The binder covers a mostly helical surface of a BlaI/MecI/CopY family transcriptional regulator from Paenibacillus. Leucine, methionine and phenylalanine side chains make much of this surface hydrophobic, with charged residues set among them. The binder is a 67-residue minibinder of three helices.

Target sequence: MPGKDHLITPSELIVMKVIWKEQPCTASNIVEHISKQSDWHFRTIKTLLRNLVAKQAVGFHVDVHDSRVYHYYALIQEEDYLKQEREQFLKLYYDGSMSTLLTGFLKDSSMTPEEVQQLRSLLNRRMGEQGEGGNTK

Starting binder: MDLEELYENSDPEEFQEAYLELLQDYLEAVEEAEANGEDEDEVFDDFLRDFDYLIIAQRMWLERQAQ

Predicted complex (target, then binder):
Amino acid sequence: MPGKDHLITPSELIVMKVIWKEQPCTASNIVEHISKQSDWHFRTIKTLLRNLVAKQAVGFHVDVHDSRVYHYYALIQEEDYLKQEREQFLKLYYDGSMSTLLTGFLKDSSMTPEEVQQLRSLLNRRMGEQGEGGNTK
Amino acid sequence: MDLEELYENSDPEEFQEAYLELLQDYLEAVEEAEANGEDEDEVFDDFLRDFDYLIIAQRMWLERQAQ
């Protein structure tokens, strides 16, 4: 089952989010960050890192003073990952269209027609003009 | 946003509600930024990041249900 080079599991994504924020970081740094909110075992985090390296989502450098310590960094940018996931999701479930997703909100939403229209305008300005995005205040 | 909680504990209506709440929050944040002269580009970037993570949680949830 090859062919999904960037398929990141939910648990792996939690590790990726730490790496994107804190890179370069060691396995111990990642454990410390995650242990504040979860009781994941150190071995679990090391397994997730091995999987992310195998998927080419994460790289590492060996520490200059201790060859048993690795400093991990992301090989994929968070913004690129998020955009790719959004585009694939919209293609699968909403015909590739953010407007189609918003249409569902219009029919059964507690939002007023005016709020829906404002939202459509704002999002079209930012996302509907991919080559000429509006960066004006 | 707690992706793990959405992924493990949601039903389809909870995702719909989360999308709606995020869109309403975005609209409010734009109005506040305009009123205070704040950077609307940052408001959009923050919204989009949250929106994208909600999409990811929903996709992961859907794939789990299909197994």

Every structure and binding change described here is a computer prediction, not an experimental observation. Each round mutates the running best, initially the starting binder, and its mutations carry forward only if the result is superior by the score.

## Round 1

Q: What do Y7M, L48Y, Y53V and I55Y do together?

A: They bring a large predicted loss. In the starting binder, helix 3 rests Leu48 against target Arg86 and Met127, Tyr53 against target Leu13, Lys17 and Leu82, and Ile55 against target Arg86 and Phe89. The mutant cannot be placed reliably, so no single mutation can be blamed.

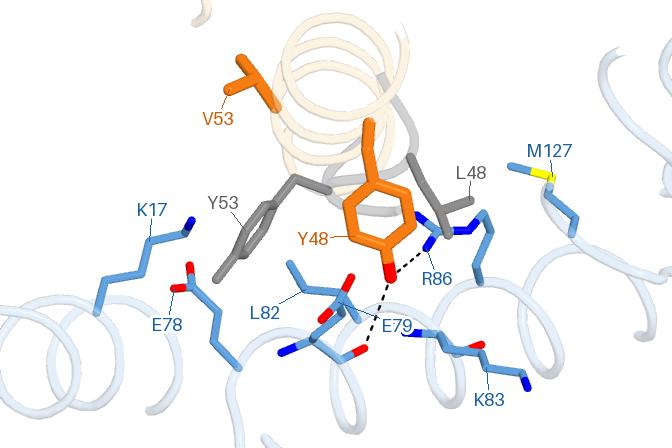
L48Y and Y53V near target Lys17, Glu78, Arg86 and Met127, with old side chains gray, new ones orange and target residues blue. These views use one predicted model apiece and draw its polar contacts as dashes; the text goes by what most predictions agree on, which may be fewer bonds.

## Round 2

Q: How do Y7E and E31D fare?

A: The pair is predicted to be neutral. On helix 1, binder Tyr7 lies against target Pro10, which glutamate only grazes. Either acid at binder position 31 hardly reaches target Gln118. The tyrosine ring seems to contribute little here.

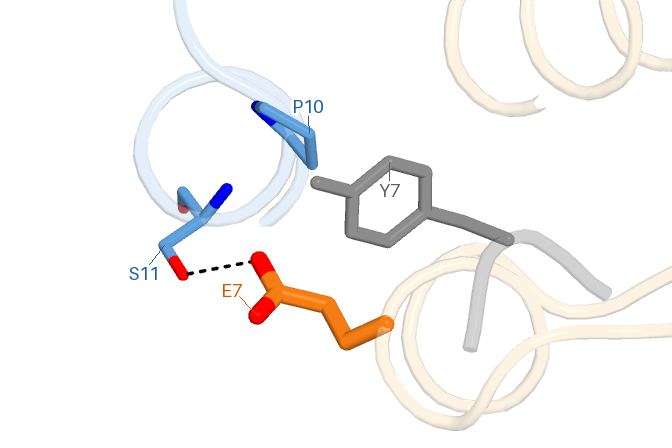
Y7E beside target Pro10 and Ser11, with the old binder overlaid on the new pose.

## Round 3

Q: What comes of Y7L with L62I?

A: Predicted affinity is about unchanged, so neither is kept. Binder position 7 still meets target Pro10, and position 62 still meets target Tyr93, consistent with one hydrophobic contact replacing another.

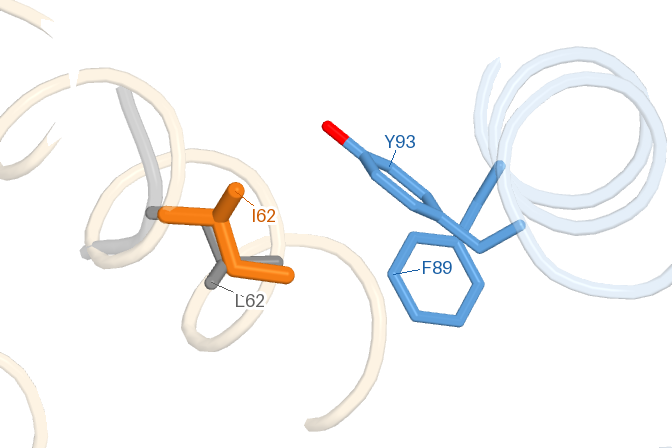
L62I beside target Phe89 and Tyr93.

## Round 4

Q: What happens with Y7F, Q24E, D41N and Y53D?

A: Predicted affinity decreases. Binder Tyr53 both nestles among target side chains and hydrogen-bonds to target Glu78, whereas aspartate offers only a salt bridge to target Lys17. Binder Asn41 turns a salt bridge with target Arg126 into a hydrogen bond, and binder Phe7 loses hold of target Pro10. The new charge pair probably cannot repay these combined losses.

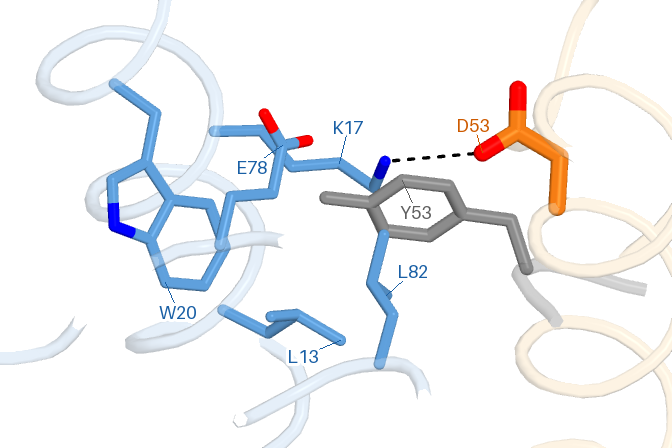
Y53D among target Leu13, Lys17, Glu78 and Leu82.

## Round 5

Q: What is the effect of L27V, R49V, F51V and Y53N?

A: The mutant is far inferior by the score. Among the residues replaced, binder Arg49 pairs with target Glu78, and binder Phe51 sits against target Met98 and Leu101. Shrinking four interface side chains plausibly removes too much contact, but there is no dependable model of the complex to confirm it.

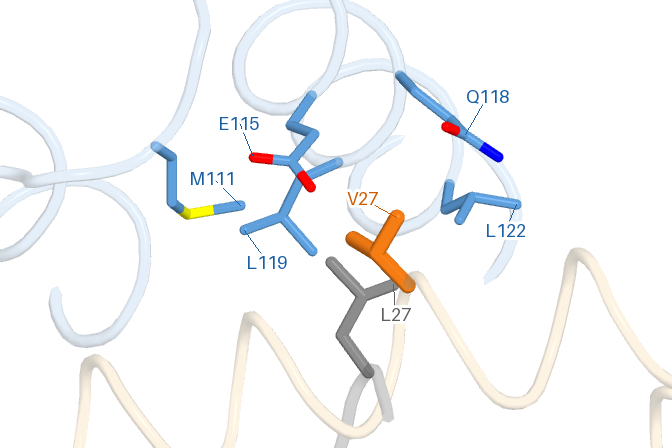
L27V near target Glu115, Gln118 and Leu119.

## Round 6

Q: How does helix 3 respond to F51I and I55V?

A: Predicted affinity holds roughly level. Binder Ile51 keeps target Met98 and trades target Leu101 for Leu102. Binder Val55 keeps target Phe89 but lets go of Arg86. This hydrophobic patch appears to tolerate these smaller, still nonpolar side chains.

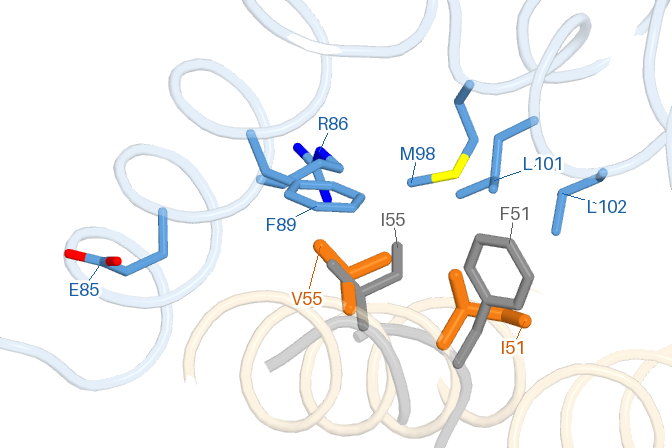
F51I and I55V near target Arg86, Phe89, Met98, Leu101 and Leu102.

## Round 7

Q: What follows from Q16Y and Y53I?

A: Together they are predicted to be deleterious. Binder Tyr16 adds a hydrogen bond to the backbone of target Phe105, but binder Ile53 merely brushes target Lys17. Isoleucine lacks tyrosine's reach and hydroxyl, which may outweigh the added bond.

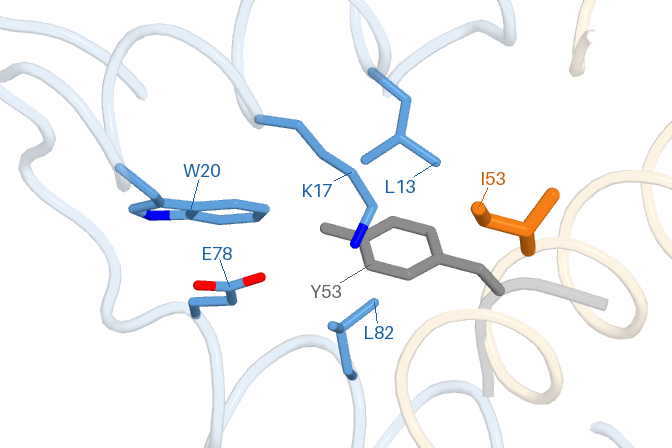
Y53I among target Leu13, Lys17, Glu78 and Leu82.

## Round 8

Q: What about Q16V, Q24L, D39V and D52W?

A: Predicted affinity is much lower. Binder Asp52 forms a salt bridge with target Arg86 that bulky, uncharged tryptophan cannot make. That is only one possible cause, since the mutant's position on the target is uncertain.

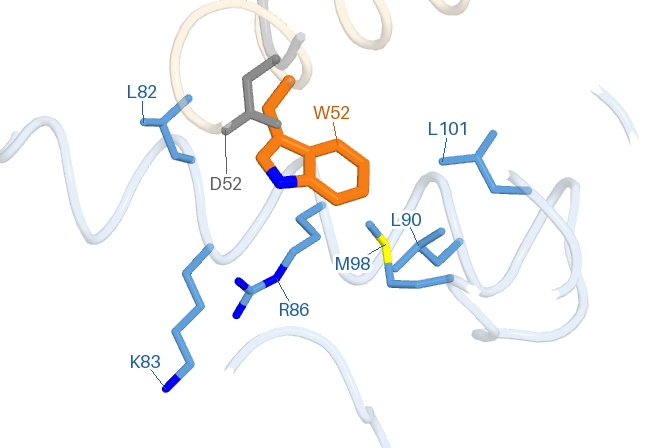
D52W near target Leu82, Lys83 and Arg86.

## Round 9

Q: Where do Y19I and M60F lead?

A: They give a predicted gain and make the new running best. Binder Met60 touches target Pro10, while phenylalanine also reaches target Thr9 and Leu13. Binder Ile19 keeps the contact with target Phe105, and nearby binder Phe15 now meets target Phe89 and Phe105. Broader nonpolar packing is a likely reason, though either mutation could be responsible.

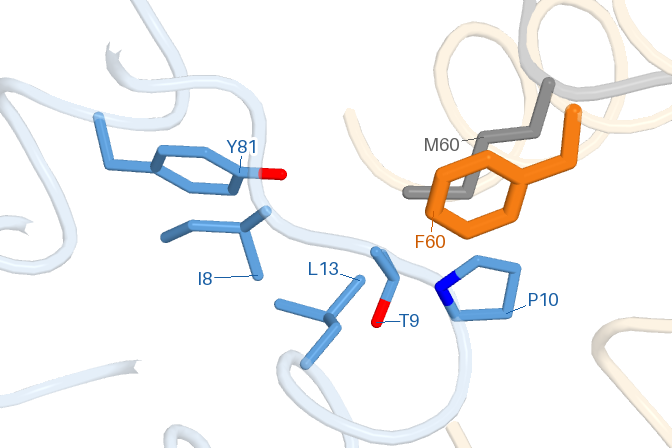
M60F beside target Thr9, Pro10 and Leu13.

## Round 10

Q: How do D2G and L23Y compare with the running best?

A: The result is inferior by the score. On helix 2, binder Leu23 fits against target Leu102 and Leu119. Tyrosine exchanges target Leu102 for Met111, and the binder shifts, suggesting that a larger, more polar ring suits this leucine-lined spot poorly. D2G removes only a glancing contact with target Gln37.

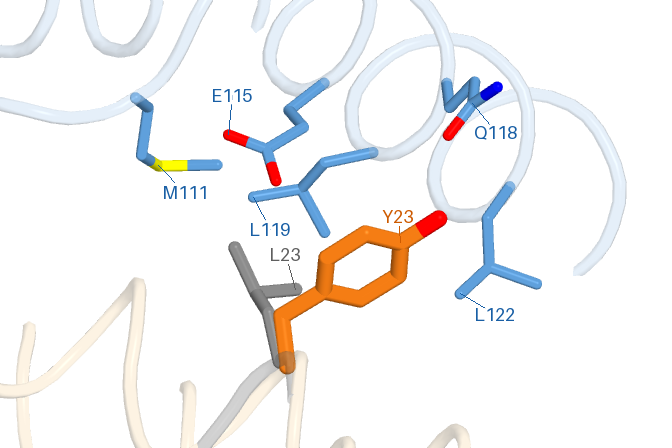
L23Y near target Met111 and Leu119, with the old binder overlaid on the new pose.

## Round 11

Q: What results from L3M, E31S, F51Y and R59T?

A: Predicted affinity decreases sharply. Binder Thr59 cannot keep arginine's salt bridge to target Glu85. Binder Tyr51 brings a hydroxyl to a largely hydrophobic patch and loses target Leu101, while binder Met3 touches target Lys17 instead of Ile14. Any of these may contribute.

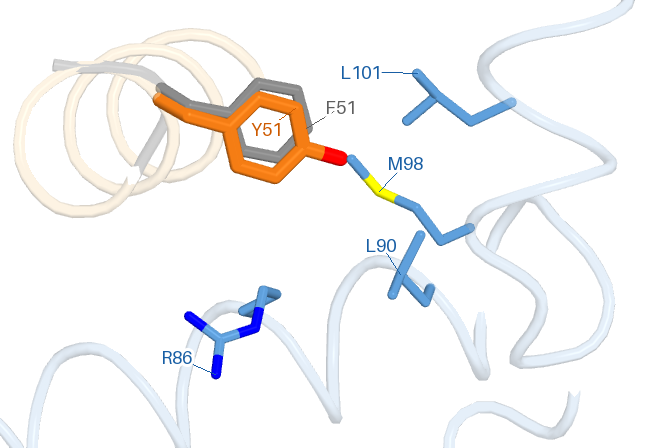
F51Y among target Arg86, Met98 and Leu101.

## Round 12

Q: What do F15Y, E34R, I55L and Q58W bring?

A: The set is predicted to be beneficial, and all four carry forward. Where binder Gln58 meets only target Phe89, tryptophan spans Phe89 and Phe105, and binder Leu55 adds contact with target Arg86. This packing may outweigh two apparent drawbacks: binder Tyr15 gives up those same phenylalanines, and binder Arg34 lies near the likewise positive target Arg125.

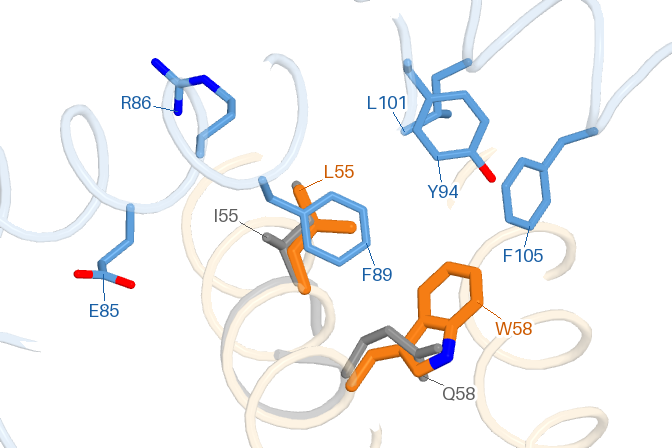
I55L and Q58W near target Arg86, Phe89 and Phe105.

## Round 13

Q: How do E31L and L55M turn out?

A: They produce a predicted loss. Binder position 31 stays at the margin, while binder Met55 keeps target Phe89 but loses Arg86, a contact that binder Phe51 also drops. Flexible methionine may fit less snugly. The contacts are an incomplete explanation, as binder Val55 also leaves target Arg86 in the neutral round 6.

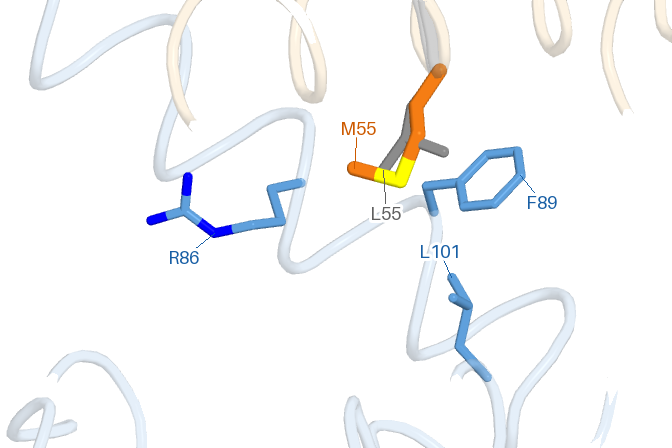
L55M beside target Arg86, Phe89 and Leu101.

## Round 14

Q: What is predicted for R49Q with L62M?

A: They come out neutral and are set aside. Binder Gln49 avoids arginine's closeness to positive target Lys17, but replaces the salt bridge to target Glu78 with a hydrogen bond, so the effects may cancel. Binder Met62 adds target Phe89 to its Tyr93 contact without evident benefit.

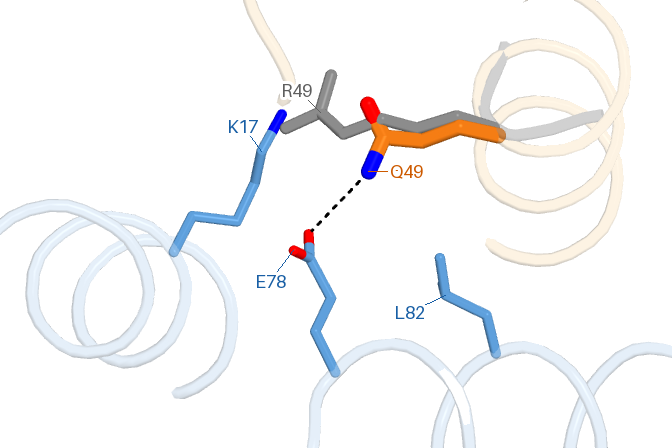
R49Q near target Lys17, Glu78 and Leu82.

## Round 15

Q: How does the binder fare with Y53K and E63Y?

A: The pair is predicted to be strongly deleterious. Binder Lys53 makes no lasting contact, forfeiting tyrosine's packing and hydrogen bond, and target Lys17 may repel it. Binder Tyr63 touches target Pro10 but gives up glutamate's hydrogen bond to target His6.

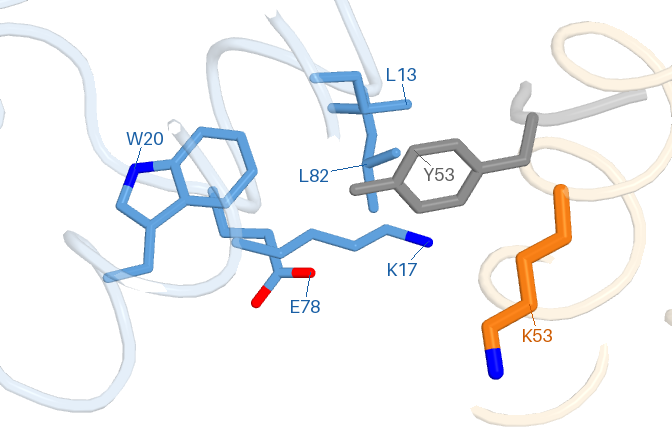
Y53K among target Leu13, Lys17, Glu78 and Leu82.

## Round 16

Q: What do Y7L and L62I do on the present running best?

A: Predicted affinity increases, and both are kept. Binder Leu7 reaches target Ile14 as well as Pro10, and binder Leu3 and Glu4 also settle against that isoleucine. Binder Ile62 stays on target Tyr93. The same pair is neutral in round 3, so its value appears to depend on the mutations adopted since.

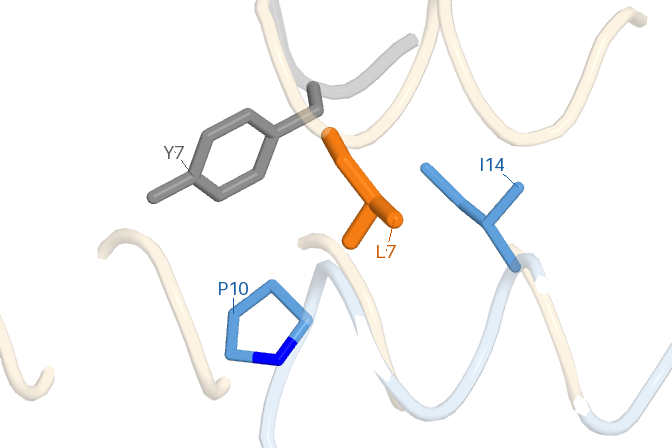
Y7L beside target Pro10 and Ile14.

## The overall best

The round 16 design is far superior to the start by the score. It carries Y7L, F15Y, Y19I, E34R, I55L, Q58W, M60F and L62I.

Final binder: MDLEELLENSDPEEYQEAILELLQDYLEAVEEARANGEDEDEVFDDFLRDFDYLLIAWRFWIERQAQ

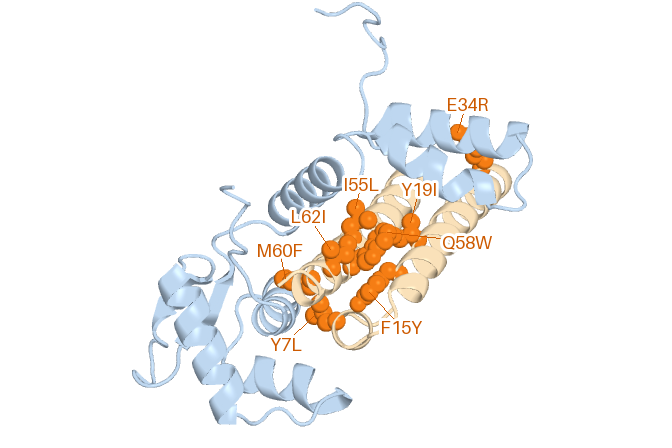
The final complex, with the target pale blue, the binder pale orange and side chains that differ from the start as orange spheres.

## What this target wants

The predictions favor broad hydrophobic packing supported by charge pairs, although no round isolates a single mutation. On binder helix 3, they favor Trp58 across target Phe89 and Phe105, Phe60 by target Pro10, Leu55, and a sizeable nonpolar residue, phenylalanine or isoleucine, at position 51. Binder Tyr53 gives the most consistent signal, since every round replacing it shows a predicted loss. On the other binder helices, leucine suits position 23 and, in the final background, position 7.

The favored designs keep salt bridges from binder Asp41, Asp52 and Arg59 to target Arg126, Arg86 and Glu85, respectively. Binder position 62 accepts several hydrophobic residues. The predictions argue against tyrosine at binder positions 23, 51 or 55, methionine at 55, and shrinking many interface side chains at once.